# Designing a small helical binder against thioredoxin

The surface beside thioredoxin's redox-active cysteines poses a mixed chemical problem. An exposed tryptophan, a methionine and a proline sit among loop backbone groups and charged side chains, so a binder has to cover hydrophobic surface without stranding the polar atoms around it.

Target, thioredoxin: MPKFLKNKDEFDTALSDAKAAKKWVVIDFTASWCGPCKMIAPKFEEMEKQFTNVAFYKIDVDDNDEVAEAQGISAMPTFKFFYDGVEEKSKTMKGANEAKLRSTLEEISK

Starting binder, 79 residues: DEEEAEKAVDRAIEAIMKNINEEVMEEAMRILDTLGDSKKGRALKRKLRLAIRSALYEKYGEQFDGLDDEEKKEFLKNQ

Backbone model:
């Protein structure tokens, strides 16, 4: 089960830990009111078990609105990817497309 | 008051996520107009606008990036 990051400190720590471990980070920006977010959540959990070389996290945009705003979240769900403490904006994905999310995870796991 | 505003926003979001249309958008815009510029008011505006964009994205794709609320309502009117 991917960990929910509750505030900016946990967000910063997650990126720092992954950087130290030389791992990509994927963050699922989600909300309890978002149907598509709920539908893809079990798939995101399955992918965490499959892609063990990627660090998986979740952010509830209502509970961690500071980070969600700073990250420019404009639609739900949004998946953002980070490596070496830096966002890879070209990989940002809006919407609940399981196949595209899996493809991106396969790409960064090579 | 802040509690009543939060409840109104939550009810609007439920309607938005169920089926966004011109009527639902019009009510959401009315609620946005009642929210002030306090820290809580700004947070509620962000929450409600994010729900609107998310519902539009799910239903119609990315074509709404850059549109303001009135432009979104006009689009919905023509559907």
């Amino acid at each position: 089960m991917p960990k929910f990051l509750k505030n900016k400190d946990e967000f910063d720590t997650a990126l720092s830990d992954a950087k130290a471990a030389k791992k990509w980070v994927v963050i699922d920006f989600t909300a309890s009111w978002c149907g598509p977010c709920k539908m893809i959540a079990p798939k995101f959990e399955e992918m965490e078990k499959q892609f063990t070389n990627v660090a998986f996290y979740k952010i509830d945009v209502d509970d961690n609105d500071e980070v969600a705003e700073a990250q420019g979240i404009s639609a739900m769900p949004t998946f953002k990817f980070f490596y070496d403490g830096v966002e890879e904006k070209s990989k940002t994905m809006k919407g609940a497309n399981e196949a595209k999310l899996r493809s991106t995870l396969e790409e960064i796991s090579k | 008051d802040e509690e009543e505003a939060e409840k109104a926003v939550d009810r609007a979001i439920e309607a938005i996520m169920k089926n966004i249309n011109e009527e639902v958008m019009e009510e959401a815009m009315r609620i946005l107009d009642t929210l002030g510029d306090s820290k809580k008011g700004r947070a509620l505006k962000r929450k409600l606008r994010l729900a609107i964009r998310s519902a539009l994205y799910e239903k119609y794709g990315e074509q709404f990036d850059g549109l303001d609320d009135e432009e979104k309502k006009e689009f919905l009117k023509n559907q």

All structures and outcomes here came from computation, and none was measured. In each round, a script made substitutions in the best binder so far, which I call the template.

At the start, the binder's helix 3 lay across the site, with L50 against target W33, V61, I73, S74 and M76. Binder I13 and M17 reached target W33 from helix 1.

## Round 1: R11→K, M17→K, K47→R

The variant with R11→K, M17→K and K47→R was predicted to bind far less tightly than the template. Binder M17 had rested on target W33 and binder K47 on target D62, while R11 had no lasting partner. The variant could not be docked reliably, so its contacts offered no explanation.

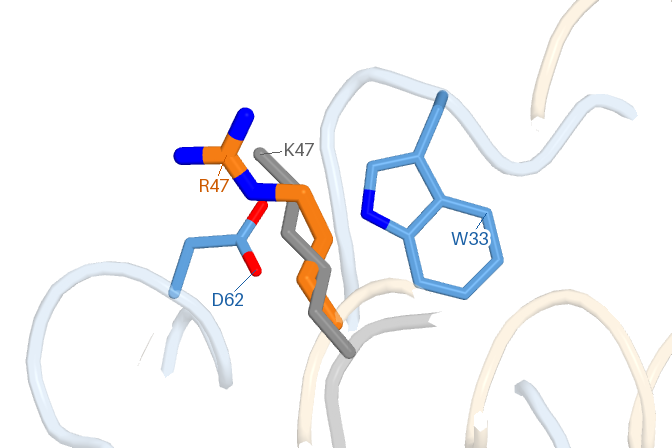
K47→R near target W33 and D62, with the old side chain gray, the new one orange and target residues blue. Dashes in these pictures mark polar contacts in a single prediction; a bond that most other predictions lack is treated as absent in the text.

## Round 2: R53→L

With R53→L, the binder was expected to associate about as readily as the template. Leucine kept the contact with target S74 but could not replace arginine's hydrogen bond to that residue's backbone. That bond apparently added little on balance, and the template stayed.

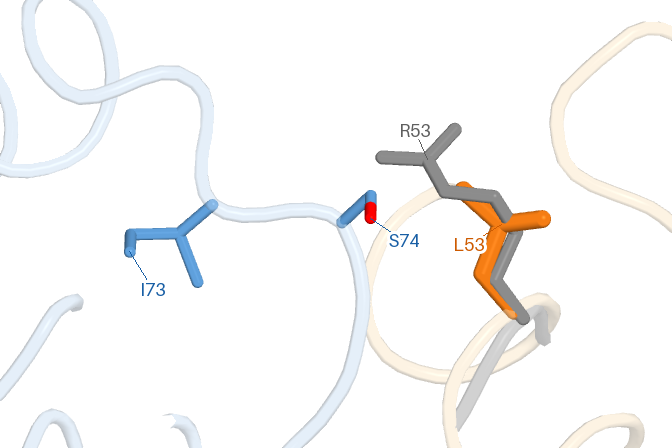
R53→L beside target I73 and S74.

## Round 3: E62→L

In the computational screen, E62→L left predicted binding essentially unchanged. Neither side chain at this binder loop position engaged the target consistently, which probably explained why removing the charge mattered so little.

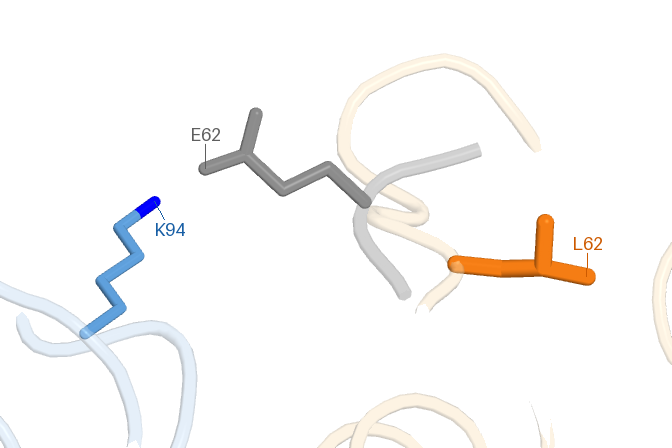
E62→L with target K94.

## Round 4: M17→L

Given M17→L, the model expected diminished binding. Binder M17 had lain against target W33, and with leucine no dependable pose emerged. Hydrophobicity alone seemed insufficient, perhaps because a branched side chain could not follow the indole as flexible methionine did.

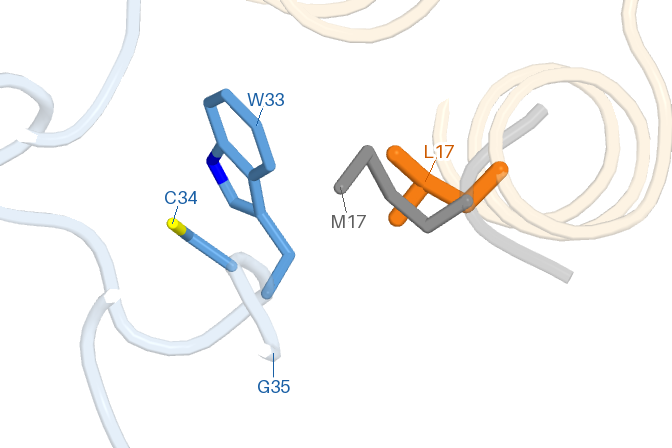
M17→L near target W33, C34 and G35.

## Round 5: R53→N

Taken alone, R53→N was predicted to bind far more tightly and became the template. Asparagine kept the hydrogen bond to the target's S74 backbone, while its close contact moved from S74 to A75. Binder M17 also reached target C34. Since arginine had made that hydrogen bond too, I inferred that a compact polar side chain fitted this loop better.

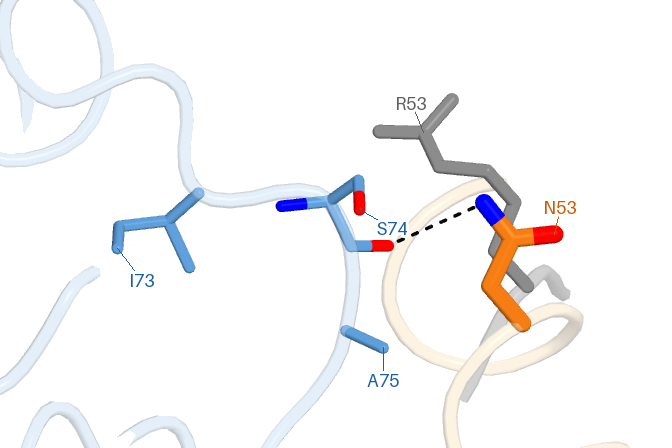
R53→N beside target I73, S74 and A75.

## Round 6: M17→K, K47→R

The M17→K, K47→R variant was modelled as associating less readily than the template. Binder R47 added contact with target W33 and a salt bridge to target D62. Binder K17, however, traded methionine's packing against target W33 and C34 for a hydrogen bond to the W33 backbone. Binder S54 and E58 also lost their packing against target M76 and P36, respectively. The new polar bonds apparently did not repay those losses.

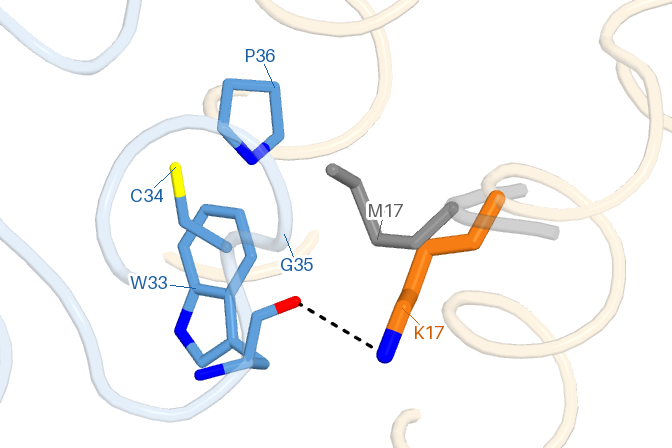
M17→K near target W33, C34, G35 and P36.

## Round 7: K47→W, Y57→S, E58→D

Together, K47→W, Y57→S and E58→D were predicted to weaken binding greatly. Binder W47 stayed against target D62 and added a hydrogen bond to target D65, and binder D58 still met target P36. Serine at 57 lost tyrosine's contacts with target A75 and K94. Uncovering that patch was a plausible cause, though the substitutions were not separated.

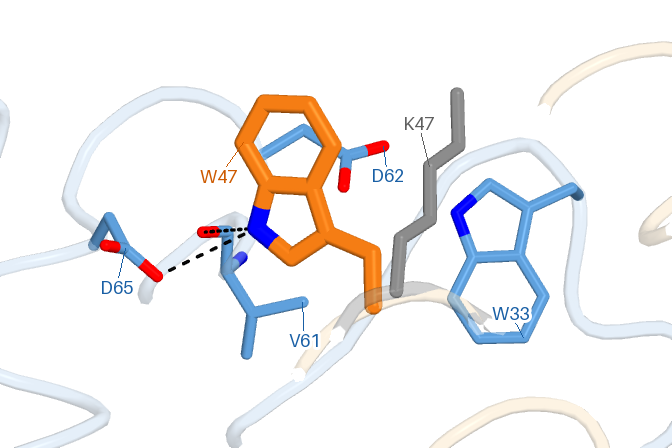
K47→W among target W33, V61, D62 and D65.

## Round 8: R46→Q, E62→R

For R46→Q with E62→R, the model expected poorer binding. Binder R46's salt bridge to target D65 became a backbone hydrogen bond, and R62 found no regular partner. Binder Y57 and Q63 gained hydrogen bonds to target K94, but binder M17 left target C34 and binder S54 lost its packing against target M76. Either the lost ion pair or the looser fit could have contributed.

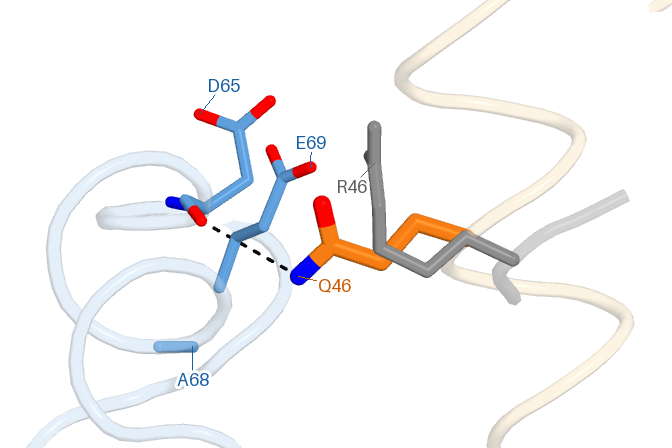
R46→Q near target D65, A68 and E69.

## Round 9: S54→T, E58→D, D65→E

The variant with S54→T, E58→D and D65→E was predicted to bind more tightly, and all three were carried forward. Binder T54 kept serine's contact and backbone hydrogen bond with target M76 and also touched target W33, plausibly through its extra methyl. Binder D58 still met target P36, and binder E65 preserved the salt bridge to target K94. Binder R46 also settled against target E69. No single substitution could take the credit.

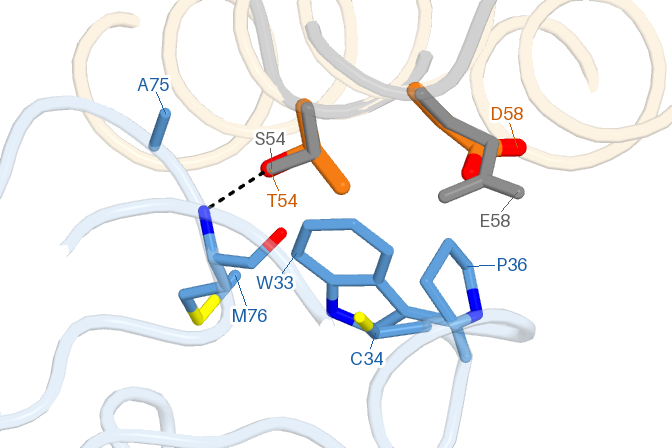
S54→T and E58→D with target W33, C34, P36, A75 and M76.

## Round 10: R46→M, L50→M, N53→A

With R46→M, L50→M and N53→A, the binder was expected to associate less readily. Binder M46 touched target E69 but lacked arginine's salt bridges to target D65 and E69. Binder M50 kept leucine's partners except target S74, and binder A53 remained against target A75 without the hydrogen bond to S74. Stripping several polar interactions at once probably suited this partly polar surface poorly.

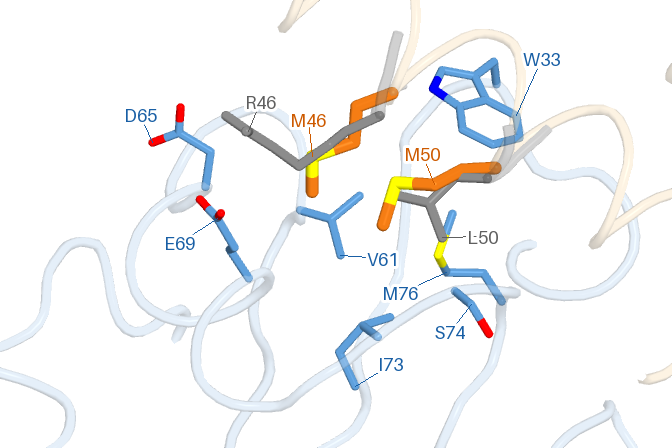
L50→M and R46→M with target W33, V61, D65, E69, I73, S74 and M76.

## Round 11: I13→V, Y57→L

In the screen, I13→V with Y57→L was predicted to strengthen binding, and the pair entered the template. Binder V13 still touched target W33. Binder L57 kept tyrosine's contact with target K94 and added G95, suggesting that a smaller hydrophobic group nestled better against that loop. Meanwhile, binder K47 shifted from target D62 to W33, and binder T54 lost its W33 contact.

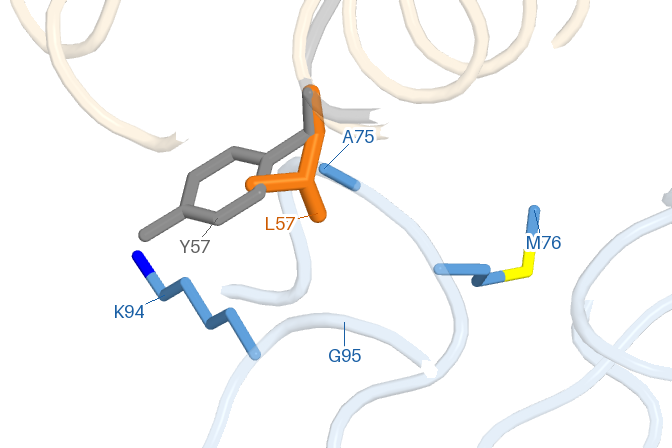
Y57→L near target A75, M76, K94 and G95.

## Round 12: M17→K, E62→S

Given M17→K and E62→S, the model expected reduced binding. Lysine again exchanged packing against target W33 and C34 for a hydrogen bond to the W33 backbone. Binder E62 had only grazed target K94, and serine made no persistent contact. With position 62 having tolerated leucine, the loss of methionine was the likelier cause.

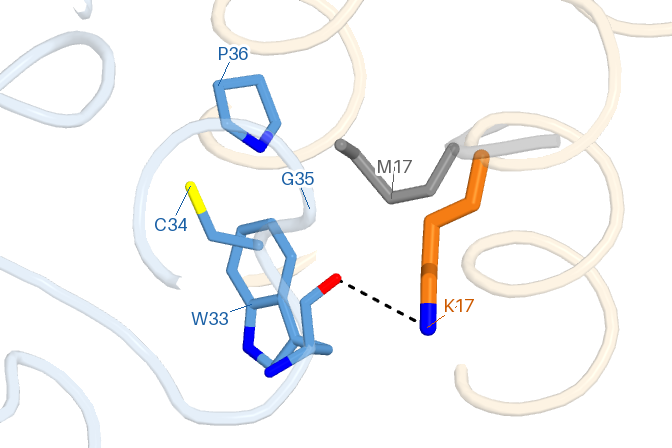
M17→K beside target W33, C34, G35 and P36.

## Round 13: R46→Y, R49→K, E65→M

The R46→Y, R49→K, E65→M variant was predicted to bind about as tightly as the template and was not adopted. Binder Y46 replaced the salt bridges to target D65 and E69 with packing against A68 and E69 and a hydrogen bond to the I73 backbone. Binder M65 gave up the bridge to target K94, and K49 lost arginine's faint touch on target S74. Binder K47 gained a bridge to target D62, and binder L50 reached target A75. The new contacts seemed to offset the lost ones.

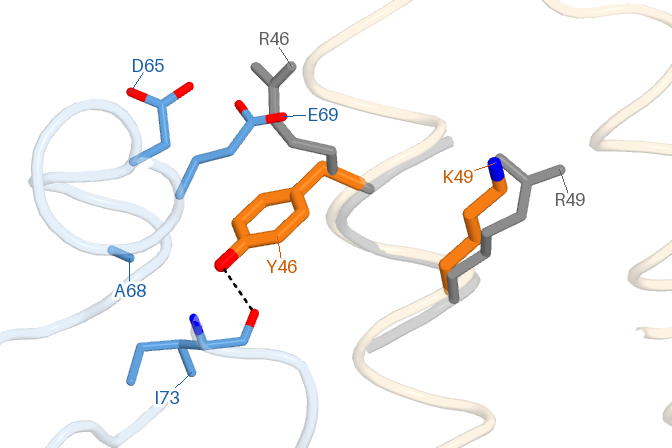
R46→Y and R49→K with target D65, A68, E69 and I73.

## Round 14: N53→D, E62→R

With N53→D and E62→R, modelled association was about as favorable as before, so the template stayed. Aspartate, unable to donate asparagine's hydrogen bond, only brushed target S74 and A75. Binder R62 had no stable partner, and binder L57 left target G95. New hydrogen bonds from binder Q63 to target K94 and from binder E65 to target S74 may have compensated.

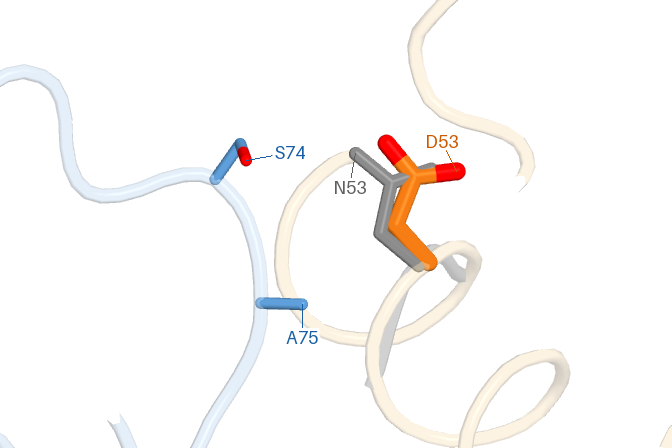
N53→D beside target S74 and A75.

## Round 15: N53→D, L57→R, E65→K

Combining N53→D, L57→R and E65→K was predicted to weaken binding sharply. Binder D53 again lacked the hydrogen bond to target S74. Binder R57 touched target A75 and K94 but brought positive charge close to that lysine, while binder K65 lost the salt bridge to it. Since D53 had been tolerated before, unfavorable charge around target K94 looked the likelier problem.

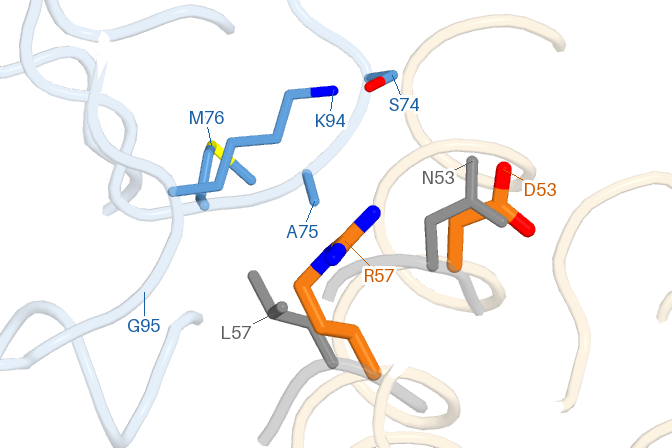
L57→R and N53→D with target S74, A75, M76, K94 and G95.

## Round 16: R49→Q, L50→D

For R49→Q with L50→D, the model expected much poorer binding. Binder position 49 remained marginal, just skimming target S74. Binder D50 still touched target W33 and M76 and gained a hydrogen bond to the M76 backbone, but lost leucine's contacts with V61, I73 and S74. Placing a carboxylate in this hydrophobic patch probably cost both packing and hydration.

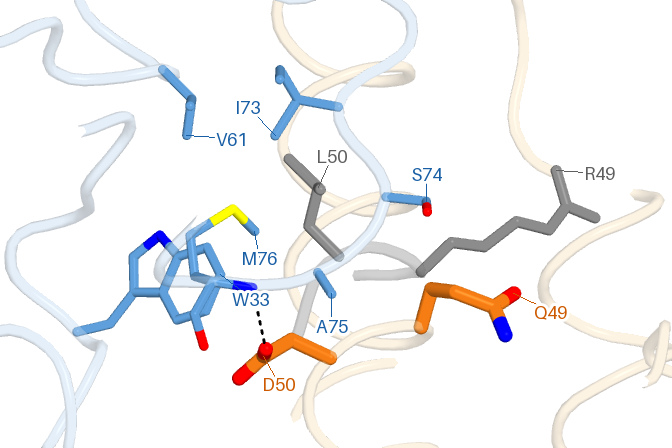
L50→D and R49→Q with target W33, V61, I73, S74, A75 and M76.

## Round 17: T54→S, L57→Y

The T54→S, L57→Y variant was predicted to bind less tightly. Binder S54 retained threonine's contact and backbone hydrogen bond with target M76. Binder Y57 kept target K94 but lost G95, while binder M17 gained target P36. The bulkier ring may have fitted the K94 loop less closely.

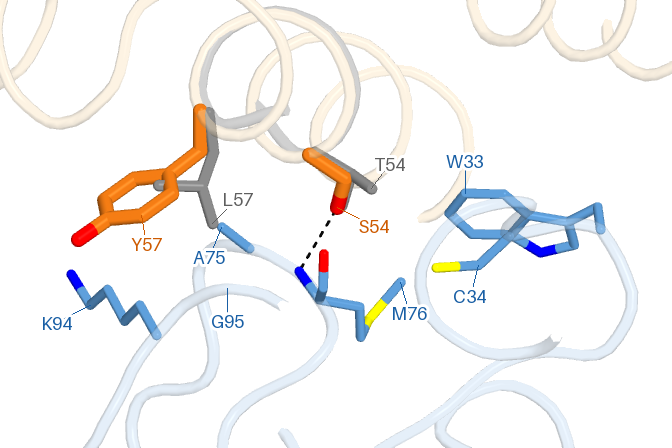
T54→S and L57→Y with target W33, C34, A75, M76, K94 and G95.

## Round 18: T54→S

On its own, T54→S was expected to associate about as readily as the template and was not kept. Serine preserved both interactions with target M76. Binder M17 gained target P36, and binder R46 added packing against target D65 and a hydrogen bond to the V61 backbone. The methyl thus seemed dispensable here, pointing to L57→Y as the previous round's liability.

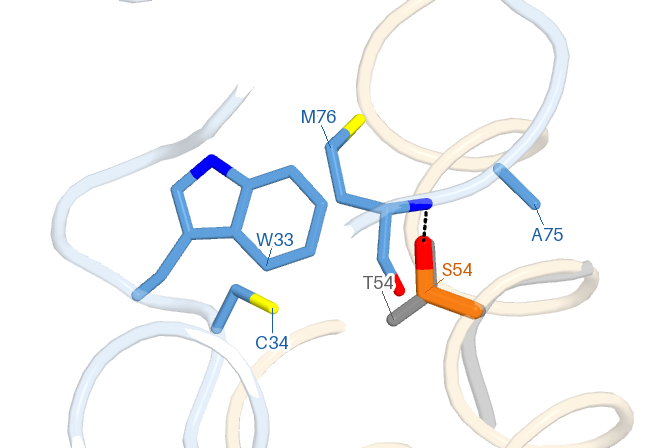
T54→S near target W33, C34, A75 and M76.

## What this target wants from a binder

The best design came from round 11 and carried I13→V, R53→N, S54→T, Y57→L, E58→D and D65→E. It had a confidently modelled interface and far better predicted binding than the starting design.

Final binder: DEEEAEKAVDRAVEAIMKNINEEVMEEAMRILDTLGDSKKGRALKRKLRLAINTALLDKYGEQFEGLDDEEKKEFLKNQ

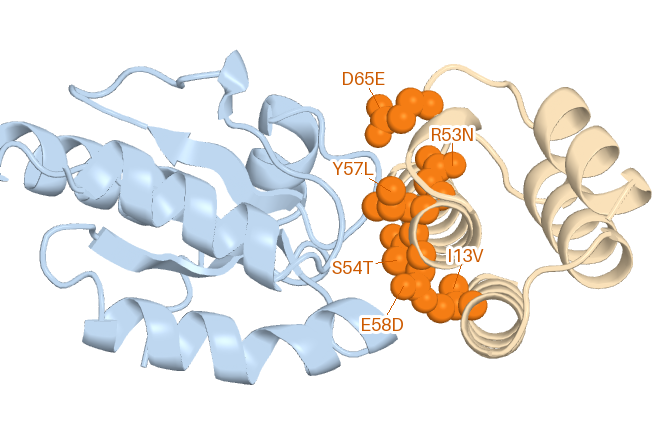
The final complex, with the target pale blue, the binder pale orange and side chains that differ from the start as orange spheres.

The predictions favored a hydrophobic center around target W33, with binder L50 also covering target V61, I73 and M76, and binder V13, M17 and A51 flanking the indole. Methionine was preferred at binder 17. Along the target's S74 to M76 loop, they favored compact polar binder residues able to hydrogen-bond to backbone: asparagine at 53, and threonine or serine at 54. Against target K94 and G95, leucine was preferred to tyrosine at binder 57.

The edges allowed more freedom. Binder R46 paired with target D65 and E69, and binder E65 with target K94, but other contacts could apparently stand in for those salt bridges. Binder position 62 contributed little.

The predictions argued against leucine or lysine at binder 17, a carboxylate at 50, a very small side chain at 57, and positive charge near target K94. Apart from leucine at 17, those warnings were inferred from combined substitutions.